# Editing a minibinder against Cmr5

The target is the CRISPR type III-B/RAMP module-associated protein Cmr5 from a Clostridiales bacterium.

Target sequence: MTAGEAGTKKRRLTRTQRRAETAWSKVLAVRDRGRRGEPADYKVLAKRFPALLHGSGLCQAVAFVQKKAQDKAVFRTYLEDLAAVMGLDDRAALEEKSRRAPLGSYLRLSREALEAATWLCRYSEALLPDDSAGSGGGDGP

Starting binder sequence: SVTYENDKYTVKIEPIEKDGKKFIRAIAVFDKDVEDIDFYAQEVLSKALNYASQLGYKVGSNLSFDIEETESGIIYRVDIEVQ

In silico complex, binder last:
Amino acid sequence: MTAGEAGTKKRRLTRTQRRAETAWSKVLAVRDRGRRGEPADYKVLAKRFPALLHGSGLCQAVAFVQKKAQDKAVFRTYLEDLAAVMGLDDRAALEEKSRRAPLGSYLRLSREALEAATWLCRYSEALLPDDSAGSGGGDGP
Amino acid sequence: SVTYENDKYTVKIEPIEKDGKKFIRAIAVFDKDVEDIDFYAQEVLSKALNYASQLGYKVGSNLSFDIEETESGIIYRVDIEVQ
Repeated sequence: MTAGEAGTKKRRLTRTQRRAETAWSKVLAVRDRGRRGEPADYKVLAKRFPALLHGSGLCQAVAFVQKKAQDKAVFRTYLEDLAAVMGLDDRAALEEKSRRAPLGSYLRLSREALEAATWLCRYSEALLPDDSAGSGGGDGP
Repeated sequence: SVTYENDKYTVKIEPIEKDGKKFIRAIAVFDKDVEDIDFYAQEVLSKALNYASQLGYKVGSNLSFDIEETESGIIYRVDIEVQ
């Protein structure tokens, strides 16, 4: 069993692979199981969230999405997926840590959130539709 | 196929076929001391997805990653199923 340098390096590379695979799985689920309009809404949020982090910080970005999630479940799904890609237990853990983490932990958490959000953004761009027309197009077979 | 090179990595992206399915494969080599491996891995993925789109493919359900350190650098491979 290896330790020290090899263990630290392998742990970093394994984390990158796990994040990529988790983000793929989550966005694929949105594509395949999302209700009408939800994949497009998810895509819009996933593309916007990295900029929300940069402009407002993690706590405010999460709070913004929490407010929208009261009305649409897909935004709750986004926070759940973000937490999962970050390796947190669940959405509640992300929400709590974004409010309560000490400064050093908060900065690390914010960096990890940005990395996770960027995976979700990249996959959302590739897998999800841009917009579903509510009139006409949505009524098609 | 297409190749991209900059001061952080070199990547080759090409269509492949395995098990009767089509994939876009990207193989990138990063320096051993790359600071932001996650960021550059995401860039490589984005280039592979753009290549798939430029060829007119739809992205399928299967994805395969492998990332490991070697004597010459960190090697990152991603296979994206396409249709």

Every structure and every effect on binding described here is computed rather than measured.

## Q42→A

With Q42→A built into the binder, the target is predicted to find it an essentially unchanged partner. In the binder's first helix, Q42 hydrogen-bonds to the backbone of target E115 and lies against T118 and W119. Alanine keeps only the W119 contact, which suggests that the glutamine's longer reach adds little. The starting sequence remains the working design.

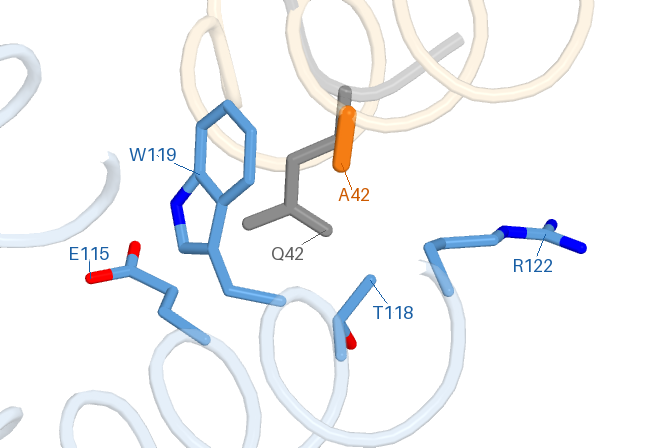
Q42→A near target E115, T118 and W119, with the old side chain gray, the new one orange and target residues blue. Dashes in these pictures mark polar contacts in a single prediction; the discussion ignores those that don't recur across predictions.

## I37→M and E68→N

For I37→M with E68→N, the modelled effect on binding is neutral. Methionine, in the first helix, keeps the isoleucine's contact with target L13 and also reaches T16. Binder E68, on the fourth strand, only grazes the target, so the asparagine has little to lose in making no lasting contact. Neither edit is kept.

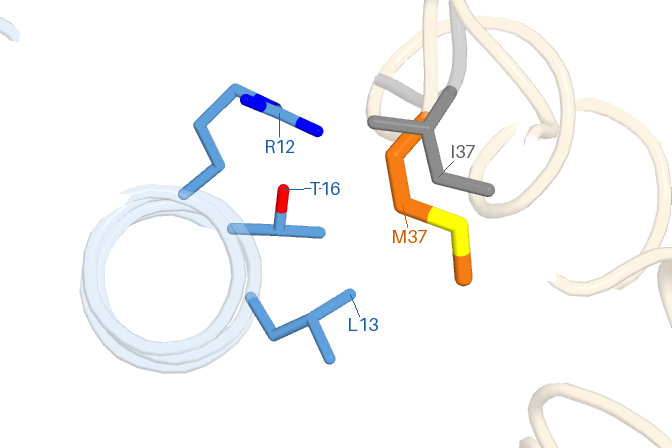
I37→M beside target R12, L13 and T16.

## A41→T, Q42→M, N62→V and E69→D

The binder with A41→T, Q42→M, N62→V and E69→D is expected to roughly match the working design. Binder T41 loses touch with target W119, while methionine still covers T118 and W119 without the glutamine's hydrogen bond. Binder position 62 stays marginal, and the shorter D69 gives up a salt bridge to target K9. These losses appear tolerable, but the variant is set aside.

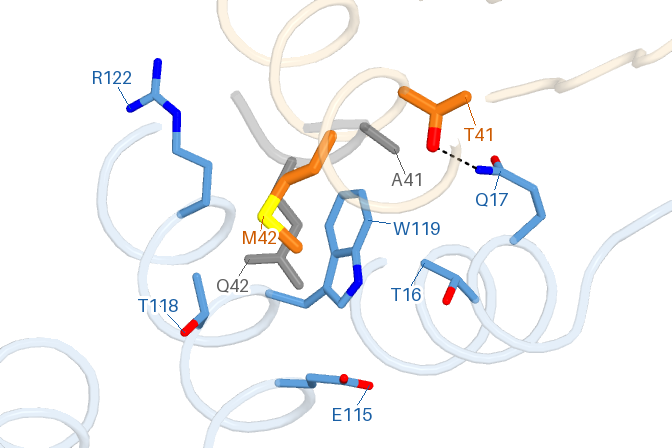
Q42→M and A41→T near target E115, T118 and W119.

## I37→K, L49→M, F65→S and E68→R

What I37→K, L49→M, F65→S and E68→R do to predicted binding is weaken it greatly. Beforehand, binder I37 meets target L13, binder L49 meets target A126, and binder F65 rests against target Q17 and A20. The variant cannot be placed reliably, so there are no new contacts to read. Making hydrophobic contact positions polar is a plausible cause, though no single edit can be blamed. All are dropped.

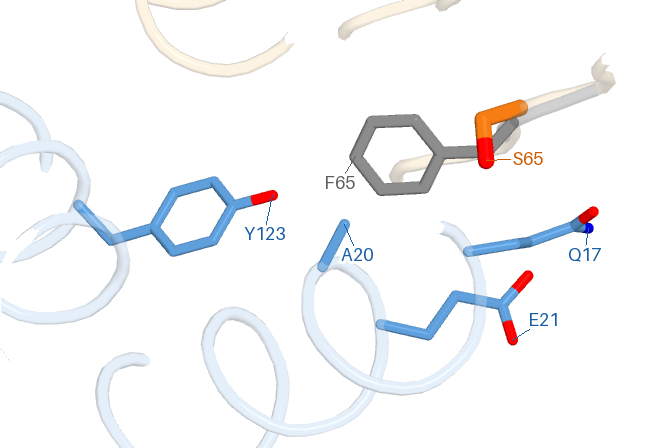
F65→S near target Q17, A20 and Y123, with the variant laid onto the earlier design's pose.

## F65→A

On this target, F65→A is a probable impairment, and a large one. Removing just this ring from the fourth strand leaves the binder without a dependable docking position. Alanine could in principle keep the main-chain hydrogen bond to target Q17, so the likelier loss is nonpolar bulk against Q17 and A20. The working design keeps its phenylalanine.

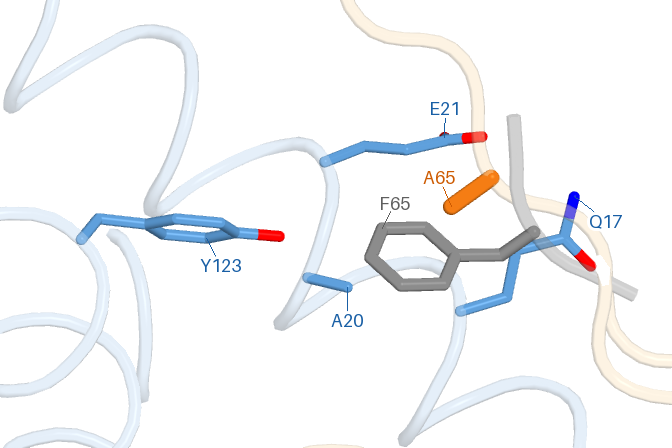
F65→A facing target Q17, A20, E21 and Y123.

## L49→F

If L49→F goes into the binder, the target is predicted to find it a much tighter partner. From the first helix, leucine reaches only target A126, whereas phenylalanine also meets W24 and Y123. The broader ring probably fills space beside these aromatics that leucine leaves open. The gain comes despite lost hydrogen bonds from binder Q42 and S61, and the variant becomes the working design.

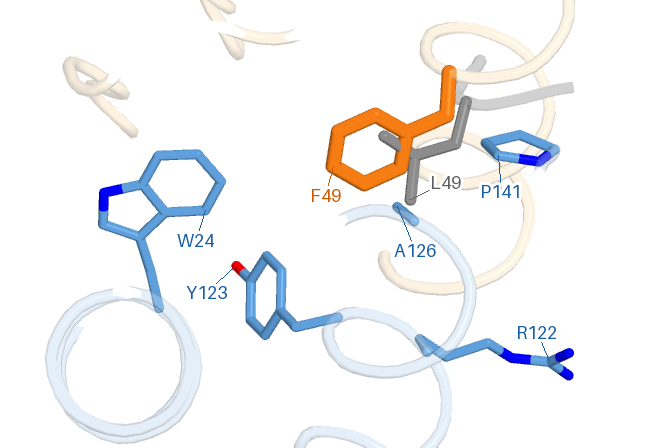
L49→F among target W24, Y123 and A126.

## G60→S and I67→V

For G60→S with I67→V, the computed effect on binding is unfavorable. Serine preserves the loop's main-chain hydrogen bond to target R31. On the fourth strand, valine still touches target L13 but falls short of Q17, and binder A41 also parts from target W119. The shorter side chain may be responsible, although losing glycine's backbone freedom could matter too. Both edits are discarded.

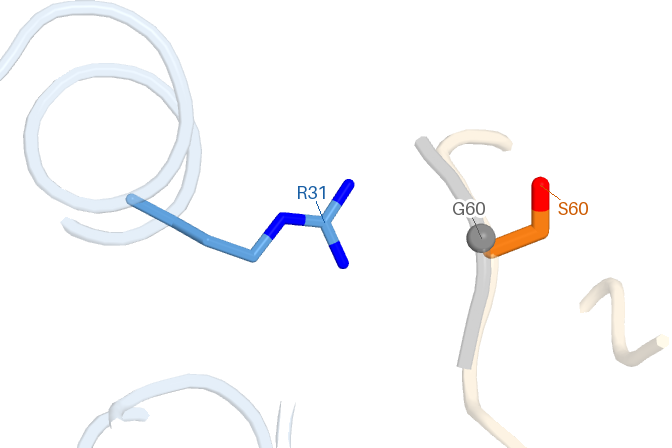
G60→S next to target R31.

## F65→L and D66→N

The binder with F65→L and D66→N is predicted to outbind the working design. Leucine holds on to target Q17 and A20 and trades W119 for E21, while binder position 66 skims the target much as before. Elsewhere, binder Q42 regains its hydrogen bond to target E115, and binder S46 forms one to target R122. Given the alanine result, position 65 seems to need hydrophobic bulk but not a ring. The credit cannot be divided, and both edits go forward.

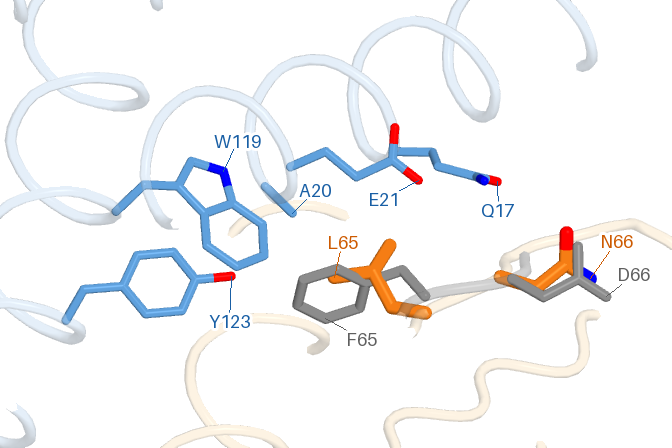
F65→L and D66→N near target Q17, A20, E21 and W119.

## V59→I and I67→L

What V59→I and I67→L do to modelled binding is leave it about as it is. In the loop, isoleucine reproduces the valine's contacts with target W24, L127 and R31. Binder L67 lets go of target L13 but retains T16 and Q17, including the main-chain hydrogen bond. Both sites seem to accept a similar aliphatic residue, and the working design stands.

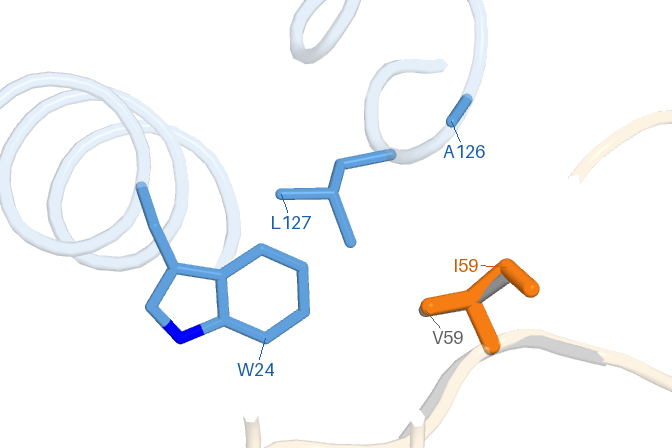
V59→I beside target W24, A126 and L127.

## I67→T

I67→T is a probable heavy loss on this target. Isoleucine spans target L13, T16 and Q17 and bonds to Q17 through its main chain, while threonine touches only L13. The first helix suffers too: binder D38 loses its salt bridge to target R19 and its hydrogen bond to W119, and binder Q42 loses its bond to target E115. A smaller, polar residue here apparently unsettles the neighbouring interface, so isoleucine stays.

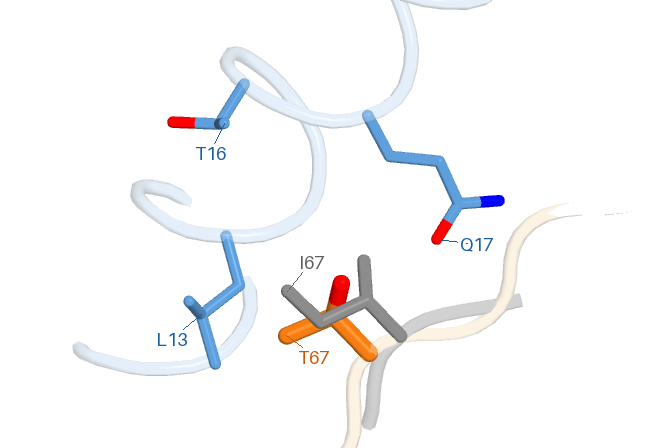
I67→T against target L13, T16 and Q17.

## F49→I, L63→A, L65→R and E69→K

Given F49→I, L63→A, L65→R and E69→K, the binder is expected to be a far looser partner. No trustworthy arrangement of the complex emerges, leaving only the old contacts to reason from. The edits shrink side chains lying against target W24, Y123 and A126, put a charge beside A20, and turn the salt-bridge partner of K9 into a like charge. Any of these could contribute, and none is retained.

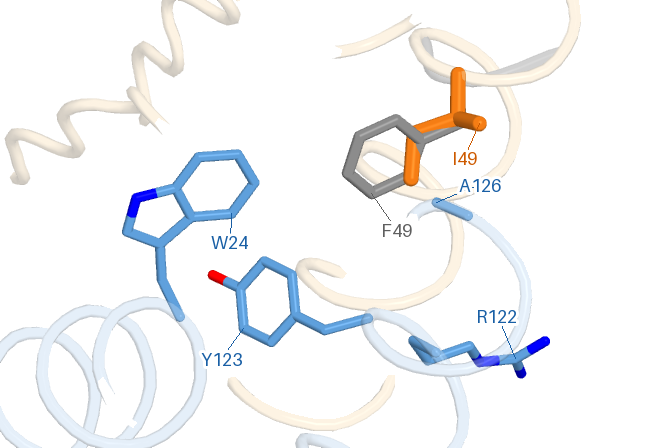
F49→I near target W24, Y123 and A126, with the variant superposed on the earlier design's pose.

## D38→N and L63→I

For D38→N with L63→I, the predicted effect on binding is strongly unfavorable. Binder D38 pairs with target R19 and hydrogen-bonds to T16 and W119; of those bonds, asparagine keeps only the one to W119. Binder I63 touches target W24 and Y123 just as leucine does. The lost salt bridge is the natural suspect, even though asparagine relieves a like-charge approach to target E115, but the edits are not tested apart. Neither is kept.

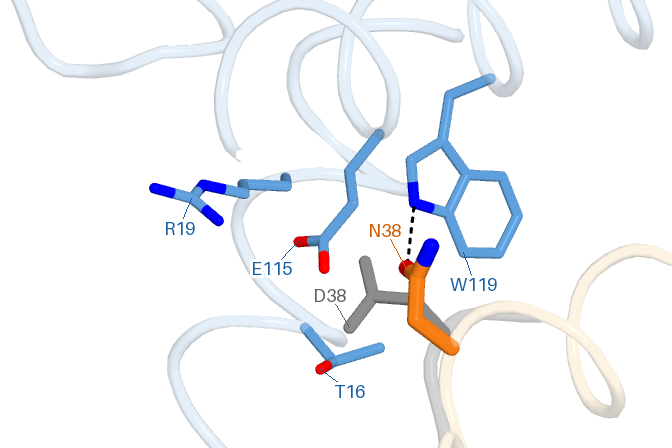
D38→N amid target T16, R19, E115 and W119.

## D36→H and E69→D

The binder with D36→H and E69→D is computed to be about level with the working design. Histidine removes a loop charge close to target E115 but finds no steady partner of its own. In this setting, binder D69 does keep the salt bridge to target K9. Since an earlier variant loses that bridge without evident cost, it looks peripheral. The working design is unchanged.

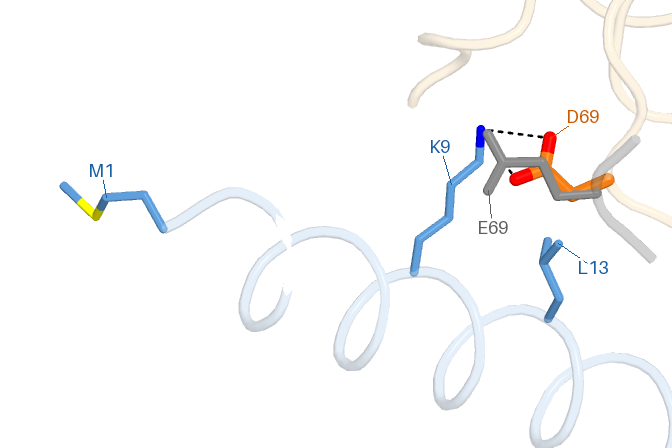
E69→D near target K9 and L13.

## Q42→A in the updated design

What Q42→A does to expected binding is, once more, leave it much as it is. Alanine again gives up target T118 and the hydrogen bond to E115 while staying against W119. Binder I37 and D38 pick up packing with target T16 and W119 respectively, which may compensate. This variant is not adopted.

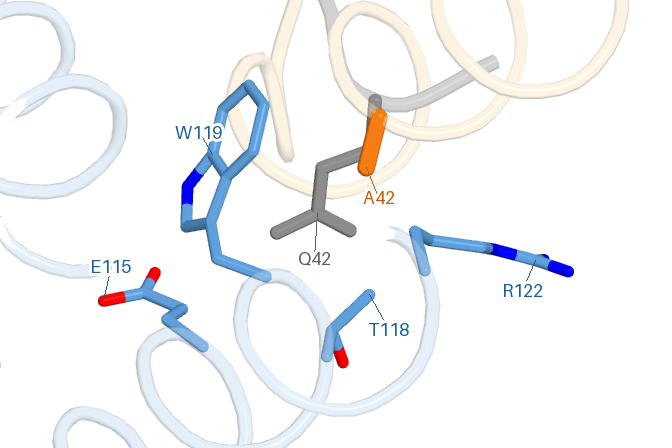
Q42→A beside target E115, T118, W119 and R122.

## I37→L, Q42→A, L45→M and S46→T

Together, I37→L, Q42→A, L45→M and S46→T are a probable improvement on this target. All lie in the first helix. The new leucine meets target T16 in place of L13, and alanine sits against W119 and R122. Methionine keeps its predecessor's contacts with target W119 and Y123, and threonine keeps the hydrogen bond to R122. The helix may fit more snugly as a whole, but the contacts do not clearly explain the gain. The whole set enters the working design.

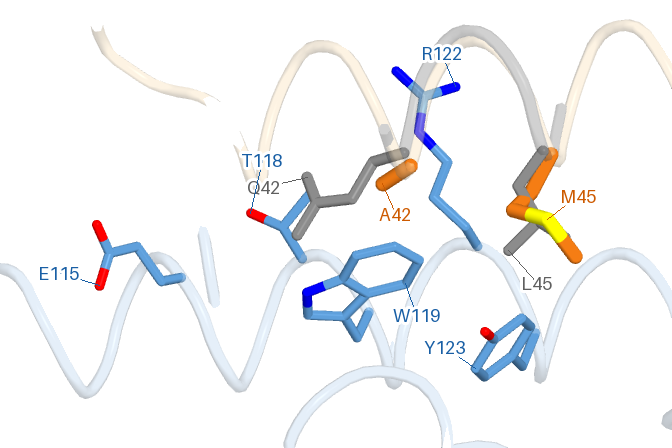
Q42→A and L45→M along target W119, R122 and Y123.

## K32→L, E35→K, L37→K and A42→R

With K32→L, E35→K, L37→K and A42→R in the binder, the target is predicted to find it a much looser partner. Loop positions 32 and 35 make no lasting contact before or after. Binder K37 moves from target T16 to L13, and binder R42 exchanges target R122 for T118. Binder V34 loses its main-chain bond to target R12, and binder D38 loses packing with target E115 and W119. Added positive charge near the target's arginines may be the trouble. The edits are dropped.

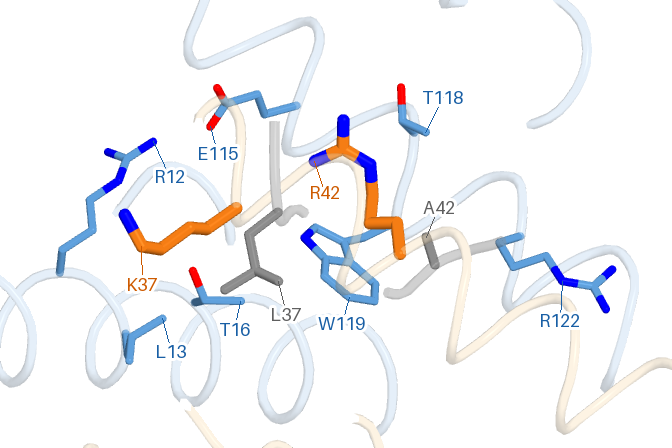
A42→R and L37→K near target R12, L13, W119 and R122.

## L37→T

For L37→T, the computed effect on binding is neutral. Threonine touches target L13 as well as T16 and adds a hydrogen bond to the latter. Meanwhile binder D38 and I67 lose some packing as K32, L65 and E69 gain contacts, so the changes may cancel. Position 37 seems to tolerate a small polar residue, but leucine stays.

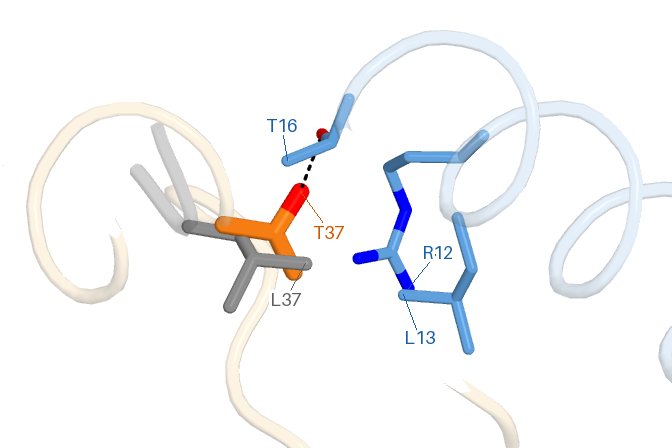
L37→T beside target R12, L13 and T16.

## The resulting design and what Cmr5 wants

The best design overall carries I37→L, Q42→A, L45→M, S46→T, L49→F, F65→L and D66→N. It is predicted to bind far better than the start, with a confidently modelled interface.

Final binder sequence: SVTYENDKYTVKIEPIEKDGKKFIRAIAVFDKDVEDLDFYAAEVMTKAFNYASQLGYKVGSNLSLNIEETESGIIYRVDIEVQ

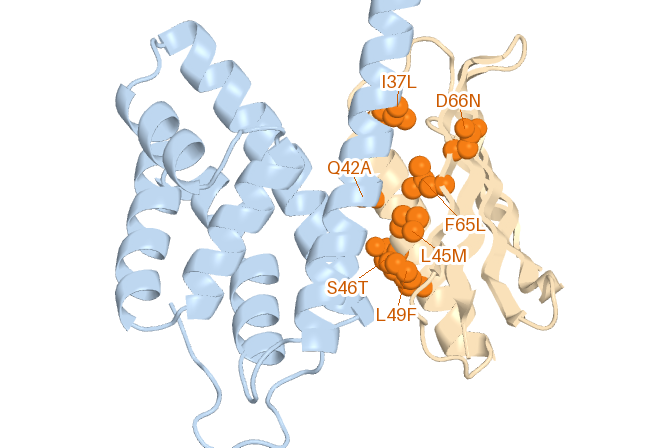
The final complex, with the target pale blue, the binder pale orange and side chains that differ from the start as orange spheres.

The predictions favor a binder that lays its first helix and fourth strand against the target's helices with well-sized hydrophobic side chains. The clearest preference is phenylalanine over leucine at binder position 49, reaching target W24, Y123 and A126. Binder M45, V59 and L63 extend that nonpolar cover over target W119, Y123, W24 and L127. Along the strand, the predictions call for leucine or phenylalanine at position 65 and isoleucine or leucine at 67, where the main chain bonds to target Q17.

Among polar residues, they favor aspartate at binder position 38 opposite target R19, though that evidence comes from a paired edit. Serine or threonine at 46 can bond to target R122. Binder positions 37, 42 and 69 are more forgiving. The things to avoid are a small or polar side chain at 65 or 67 and, less certainly, neutralizing 38 or adding positive charge around 37 and 42.